# Substitutions in a nanobody against a SnoaL-like protein

The target is a SnoaL-like domain-containing protein from Pseudomonadota.

Target sequence: MNNAKQLLFAYLESIRDPRAAGALFADDGVLELPYLKSLGIDGRAQGPKAIEGFIASLLAKVPDFAFRNVRLLIETPEQVFAEYEVEALVPSTGKIYRQLYAGRLVARDGKILLLREALDTMAAAHAFSTAQPN

Starting nanobody, numbered sequentially rather than by an antibody scheme: EVQLVESGGGVVQPGGSLRLSCAASGFTVSTSFMYWYRQAAGIERELIASILDDGSIYYVDSVKGRFTISRDNSENTMYLQMNSLRAEDTGLYYCATLARRRGRRSLVWGQGTLVTVSS

The predicted pose of the binder on its target:
């Protein structure tokens, strides 16, 4: 039975396989990025199928999206808090999306019940914009 | 060192065809993310086509059905077949790939090849 750490690494390693990543979640499991609201994006998906769709839509915009430099900061069998990074091309803008995520994962019965992520919304706005940064 | 060299640009009438080549050195085309961009005068470079490391291909709407991206492993070269060319296709055409420099990923560009579509 996978604990919270094992589920986080499985999620991060499968991010370019939306179906595999979504399958790690419980039927009532939630992926949410609440800070995306300031960019006009609903960053919440519940259940494996919705999470698969959310990840697939990200990959359509950022095809080489992959996580690196995972740092586990707080860990129990049921929860993990970690930081992890992305460095990926946004082909439509020609800019590199460089991001540091902080994620809290709650495990239940070998599945992800919650993955809640914070991110730098200025980094996201910059990478997905065609305007020159100052 | 990663390097890209575009060729095959030229002058062609509307409705004509051209095939662009992107010869690569310092990396393997067949396992890399590769892109075609174009730049019309006074406009920023725009993505027109992609081929991903797994072979998935994407086109922007303005070229879909007219342009075909491909690659040849034996020549370490990516191609762009351009059919049914229109005046608005005029511009400098660049290929690009991702490379890691000093621990950071960045786009590496070729020099560009000029395509002029005029009657």
């Amino acid at each position: 039975m996978n604990n919270a750490k094992q589920l986080l690494f499985a999620y991060l390693e499968s991010i370019r396989d939306p179906r595999a990543a979504g399958a790690l979640f419980a039927d009532d499991g939630v992926l949410e990025l609440p800070y995306l609201k300031s960019l006009g994006i609903d960053g919440r998906a519940q259940g494996p199928k919705a999470i698969e769709g959310f990840i697939a839509s990200l990959l359509a915009k950022v095809p080489d999206f992959a996580f690196r430099n995972v740092r586990l900061l707080i860990e129990t069998p049921e929860q993990v808090f970690a930081e992890y990074e992305v460095e990926a091309l946004v082909p439509s803008t020609g800019k590199i999306y460089r991001q540091l995520y902080a994620g809290r994962l709650v495990a239940r019965d070998g599945k992800i019940l919650l993955l809640r992520e914070a991110l730098d919304t200025m980094a996201a706005a910059h990478a997905f914009s065609t305007a020159q940064p100052n | 060192e990663v390097q890209l060299v575009e060729s095959g640009g030229g002058v062609v009438q509307p409705g004509g065809s051209l095939r662009l080549s992107c010869a690569a050195s310092g990396f393997t085309v067949s396992t890399s993310f590769m892109y075609w961009y174009r730049q019309a005068a006074g406009i920023e470079r725009e993505l027109i086509a992609s081929i991903l490391d797994d072979g998935s291909i994407y086109y922007v709407d303005s070229v879909k059905g007219r342009f075909t991206i491909s690659r040849d492993n034996s020549e370490n070269t990516m191609y762009l077949q351009m059919n049914s060319l229109r005046a608005e296709d005029t511009g400098l055409y660049y290929c690009a790939t991702l490379a890691r420099r000093r621990g950071r990923r960045s786009l590496v560009w070729g020099q560009g090849t000029l395509v002029t579509v005029s009657s």

Every structure and binding outcome here comes from computation rather than experiment.

## Round 1: F33E, L98F, R104F

Following F33E, L98F and R104F, predicted affinity decreases relative to the starting design, which serves as the reference until a variant improves on it.

In the reference, binder Phe33 in CDR1 rests against target Asp64. In CDR3, binder Leu98 meets target Leu89, and binder Arg104 lies along target Arg98 despite their shared positive charge. The variant cannot be placed reliably, so its contacts are unknown. Repulsion between the new glutamate and target Asp64 is one plausible cause.

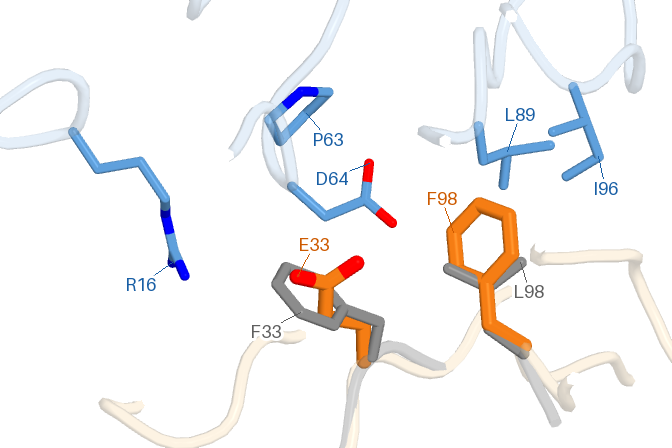
L98F and F33E overlaid on the reference pose, with old side chains gray, new ones orange, and target Arg16, Pro63, Asp64, Leu89 and Ile96 blue. Dashes in these pictures mark polar contacts in a single prediction; the text follows the consensus of the predictions, so the two can differ.

## Round 2: F33Y, R104S, L107T

Predicted affinity for the combination F33Y, R104S and L107T is compromised.

Binder Leu107 in CDR3 ordinarily covers target Leu89 and Gly94, and threonine offers these strand residues less nonpolar surface. Tyrosine adds a hydroxyl to the ring beside target Asp64, while serine may be too short to reach target Arg98. No dependable complex emerges, and the three effects cannot be separated.

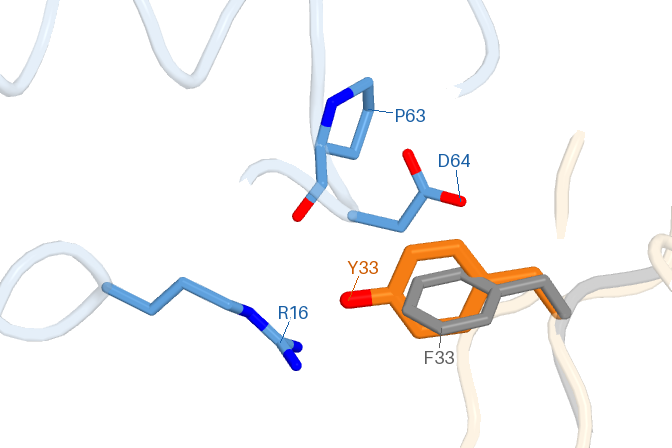
F33Y overlaid on the reference pose, near target Arg16, Pro63 and Asp64.

## Round 3: T31S, S56T, R104V

The set T31S, S56T and R104V is worth a look, because it impairs predicted binding.

Binder Thr31 and Ser56 make no consistent contact, so suspicion falls on the loss of binder Arg104. Valine removes a like charge near target Arg98, but also the long side chain that lies against it. That packing may matter more than the repulsion, although the substitution is not tested alone and the variant's placement is uncertain.

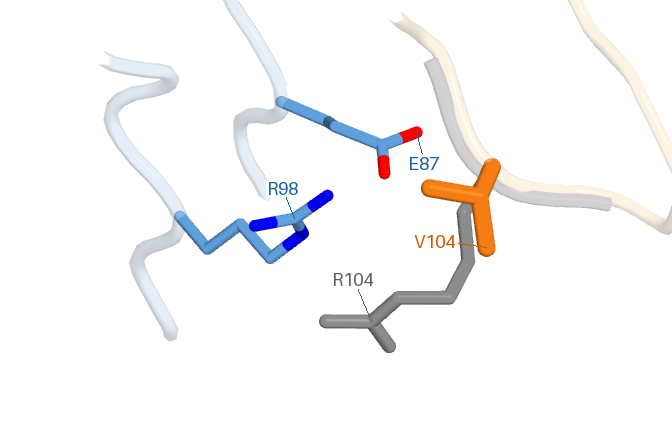
R104V, shown with target Glu87 and Arg98.

## Round 4: Y35L, L98E, G103K

Consider Y35L, L98E and G103K, which together worsen modelled binding.

Binder Tyr35 in CDR1 spans target Leu89 and Pro91, and binder Leu98 shares this nonpolar patch. The variant, which finds no convincing pose, gives up the aromatic ring and introduces a carboxylate that is probably costly to bury. Binder Gly103 only grazes target Glu87, but lysine in its place could restrict the shape of CDR3.

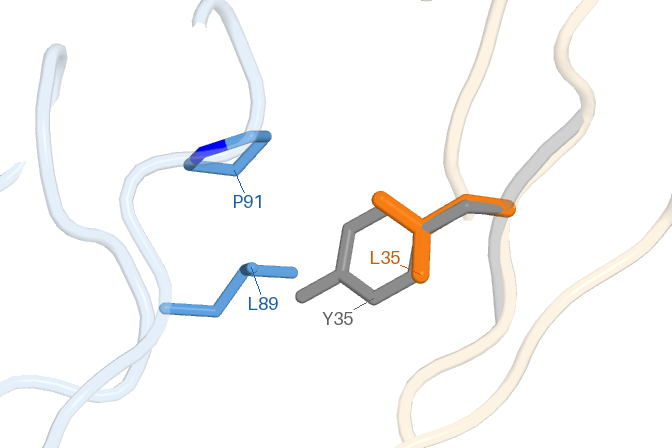
Y35L overlaid on the reference pose, beside target Leu89 and Pro91.

## Round 5: Y58F

Following Y58F, the computed affinity of the binder for the target decreases.

Binder Tyr58 in CDR2 has no persistent partner on the target, yet removing just its hydroxyl leaves the complex poorly defined. The contacts do not explain this result.

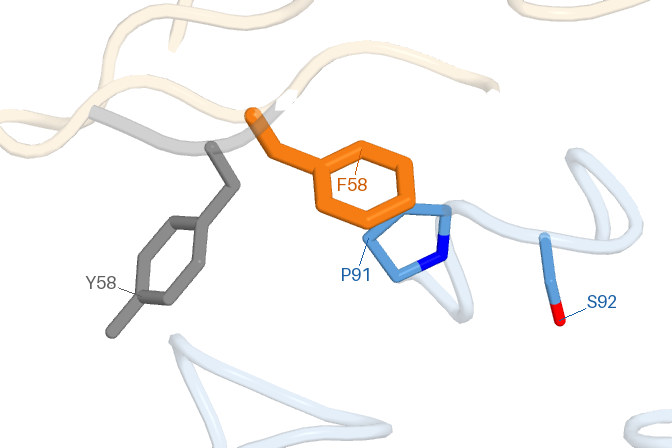
Y58F, shown with target Pro91 and Ser92.

## Round 6: L98Q, R100K, R105N

With L98Q, R100K and R105N, expected affinity is compromised.

In the reference CDR3, Arg100 forms a salt bridge with target Glu87. Binder Arg105 forms another with target Asp64 and makes backbone hydrogen bonds to target Glu87 and Arg98. Lysine preserves the charge at 100, but neutral asparagine cannot supply the salt bridge at 105, and glutamine brings a polar amide toward target Leu89. Any of these could contribute, and no reliable arrangement is predicted.

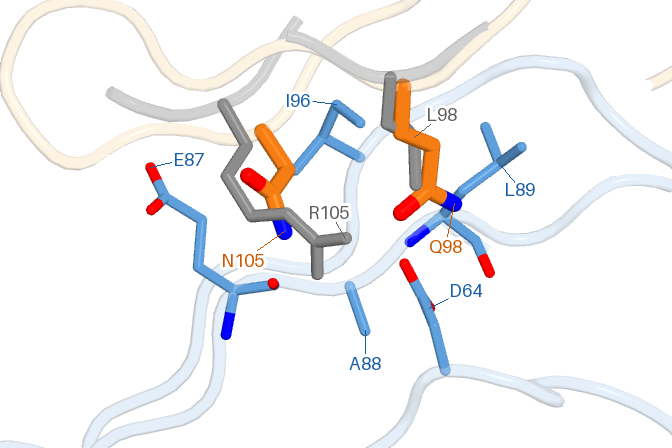
R105N and L98Q overlaid on the reference pose, with target Asp64, Glu87, Ala88, Leu89 and Ile96.

## Round 7: L107S

L107S deserves attention, because it is predicted to impair binding.

Small, polar serine replaces the binder leucine that covers target Leu89 and Gly94, and the nanobody no longer settles into a clear position. Since this substitution stands alone, the loss belongs to position 107, which probably needs a hydrophobic side chain to shield that surface from water.

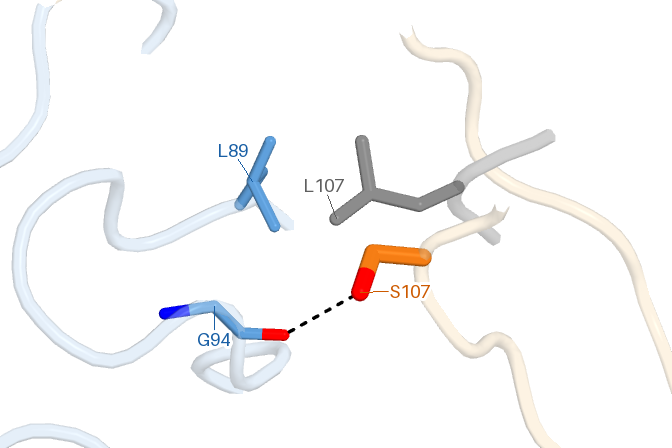
L107S, shown with target Leu89 and Gly94.

## Round 8: Y58I

Consider Y58I, which improves predicted binding.

Like the tyrosine before it, binder Ile58 makes no lasting contact. The difference appears elsewhere, as binder Phe33 now touches target Pro63 as well as Asp64. An aromatic ring suits the nonpolar face of proline, so an indirect adjustment in packing may account for the gain. Y58I is carried forward in the new reference.

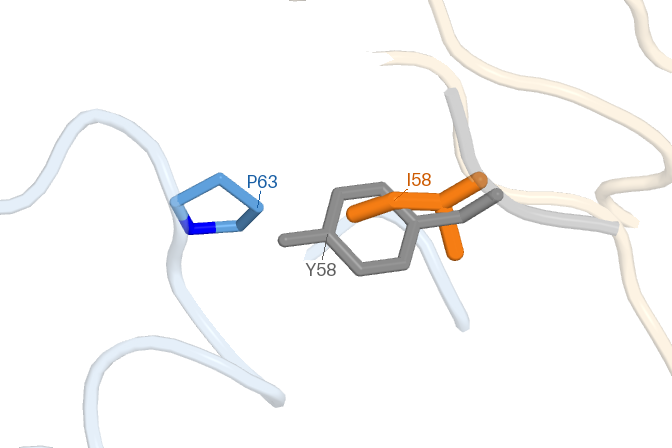
Y58I, shown with target Pro63.

## Round 9: F33Y, R100K, R104D

Following F33Y, R100K and R104D, predicted affinity decreases sharply.

These substitutions alter the ring against target Pro63 and Asp64, shorten the partner of target Glu87, and reverse the charge beside target Arg98. Aspartate might be expected to attract that arginine, but it is much shorter than binder Arg104 and may sacrifice its packing. Without a trustworthy pose or separate tests, the cause stays open.

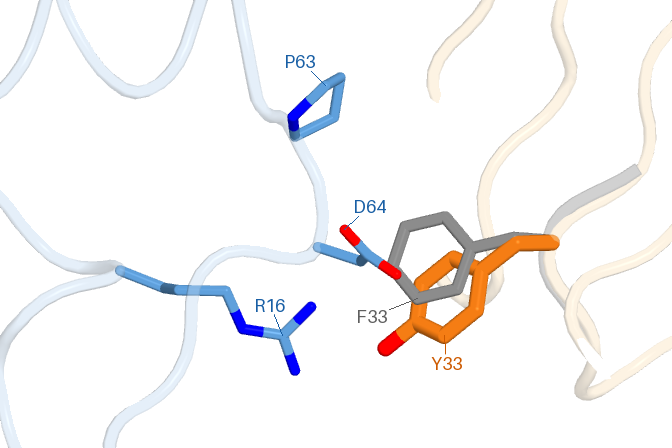
F33Y superimposed on the reference pose, with target Arg16, Pro63 and Asp64.

## Round 10: S56T, A99L, R105K

Modelled affinity for the combination S56T, A99L and R105K is greatly improved.

Binder Lys105 does everything the arginine did: it pairs with target Asp64, lies against target Glu87, and keeps the hydrogen bonds to target Glu87 and Arg98. Binder positions 56 and 99 have no regular contact before or after. Lysine may fit more comfortably, or binder Leu99 may steady CDR3, but the contacts do not account for so large a gain. All three substitutions enter the reference.

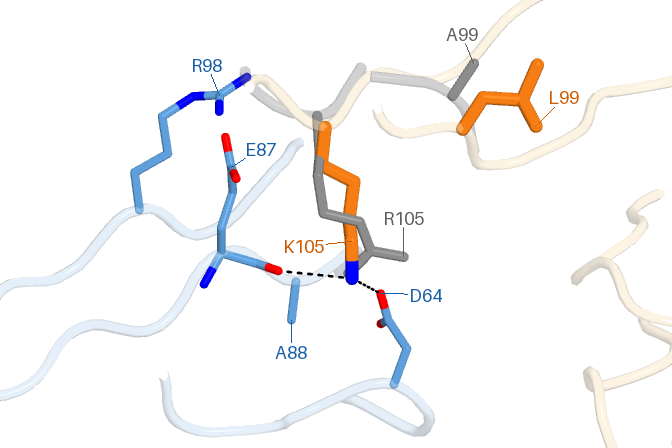
R105K and A99L, shown with target Asp64, Glu87, Ala88 and Arg98.

## Round 11: D54N

D54N is worth a look, because it leaves predicted binding about where it is.

Neither aspartate nor asparagine at binder position 54, in CDR2, engages the target consistently. The negative charge there therefore seems to matter little. The reference is unchanged and keeps Asp54.

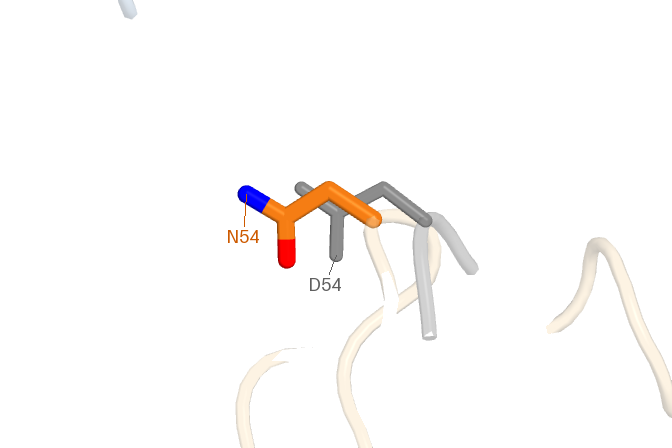
D54N, with no target residue near enough to be drawn.

## Round 12: L107D

Consider L107D, which severely worsens computed binding.

Binder Leu107 still leans on target Leu89 in the reference, whereas the variant has no well-defined placement. An aspartate here would have to shed water to meet a hydrocarbon surface that offers no compensating charge. Together with L107S, this suggests that the position needs nonpolar character.

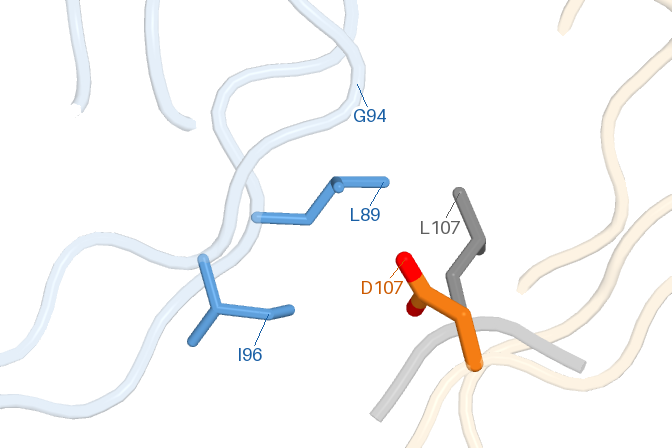
L107D overlaid on the reference pose, near target Leu89, Gly94 and Ile96.

## Round 13: Y35F, L98K, G103A

Following Y35F, L98K and G103A, expected affinity falls far below that of the reference.

Binder Leu98 by now touches target Asp64 as well as Leu89. Lysine could in principle pair with the aspartate, but it would also bring charge to the leucine. Meanwhile, binder Tyr35 loses its hydroxyl, and binder Gly103, which brushes target Arg68 and Glu87, gains a methyl group. The resulting complex is too uncertain to show which change matters.

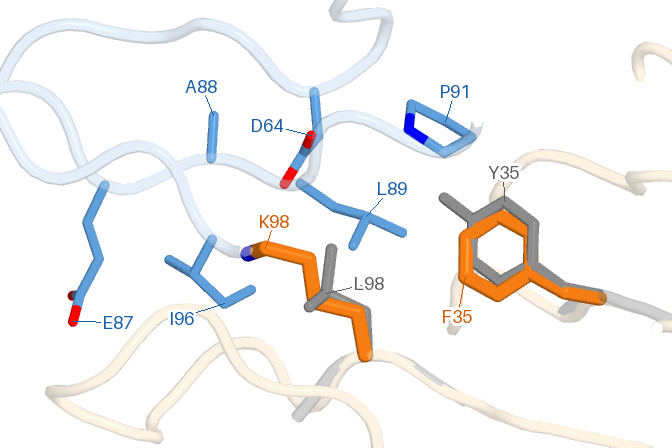
L98K and Y35F overlaid on the reference pose, with target Asp64, Glu87, Ala88, Leu89, Pro91 and Ile96.

## Round 14: D54N, L98A, L107I

With D54N, L98A and L107I, predicted affinity is improved.

Binder Ala98 and Ile107 both keep nonpolar contact with target Leu89, although alanine no longer reaches target Asp64. Binder Lys105 also loses its hydrogen bonds to target Glu87, so added contacts do not explain the gain. Binder Asn54 again has no steady partner, and D54N alone makes little difference. A better fit at 98, 107 or both is thus a reasonable inference. The reference takes on all three substitutions.

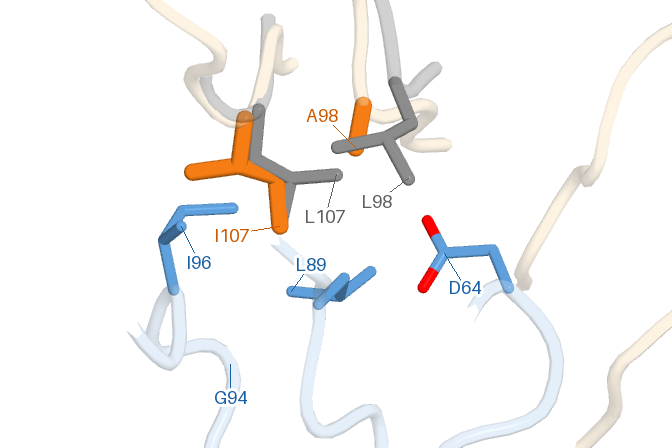
L98A and L107I, shown with target Asp64, Leu89, Gly94 and Ile96.

## Round 15: F33E, A98I, R104E

The set F33E, A98I and R104E merits a look, because it greatly impairs predicted binding.

One glutamate replaces the binder ring against target Pro63 and Asp64, probably trading packing for repulsion. The other replaces the arginine alongside target Arg98, and any attraction it offers does not rescue the combination. Isoleucine adds branched bulk beside target Leu89. No credible pose results, and no single substitution can be blamed.

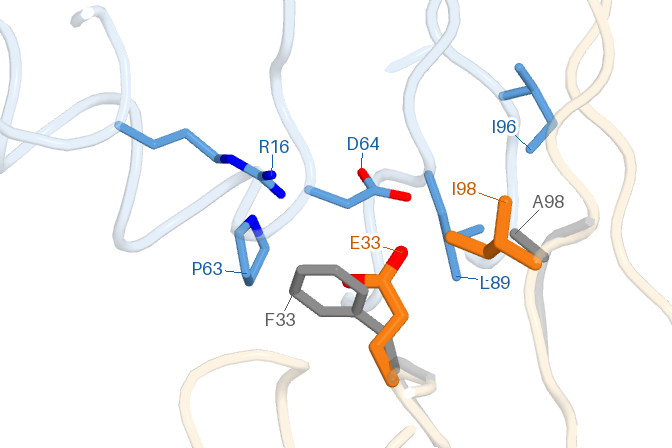
F33E and A98I overlaid on the reference pose, with target Arg16, Pro63, Asp64, Leu89 and Ile96.

## What this target wants from a binder

The best design comes from round 14 and is predicted to bind far better than the start. It carries D54N, S56T, Y58I, L98A, A99L, R105K and L107I.

Final sequence: EVQLVESGGGVVQPGGSLRLSCAASGFTVSTSFMYWYRQAAGIERELIASILDNGTIIYVDSVKGRFTISRDNSENTMYLQMNSLRAEDTGLYYCATALRRRGRKSIVWGQGTLVTVSS

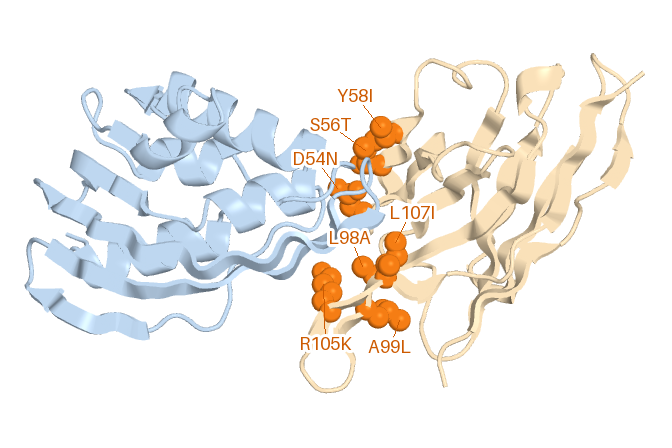
The whole final complex, with the target pale blue, the binder pale orange, and side chains that differ from the start as orange spheres.

The predictions favor nonpolar cover for target Leu89, supplied in the confidently modelled final complex by binder Tyr35, Ala98 and Ile107. Target Pro91 meets binder Tyr35 and framework Leu47, while its backbone hydrogen bonds to framework Tyr37. Binder Phe33 and Leu52 cover target Pro63.

They also favor long, positive side chains in CDR3, with binder Arg100 pairing with target Glu87 and binder Lys105 with target Asp64. Binder Arg104 appears worth keeping despite the nearby target Arg98, since every variant replacing it fares worse, though always with other substitutions present. Outside the direct contacts, isoleucine is preferred at binder position 58, and phenylalanine is disfavored.

At the interface, the clearest thing to avoid is a small polar or acidic residue at binder position 107. On the weaker evidence of combined substitutions, the predictions also discourage polar or charged residues at binder position 98, loss of the positive charge at 105, and replacement of binder Phe33, Tyr35 or Gly103.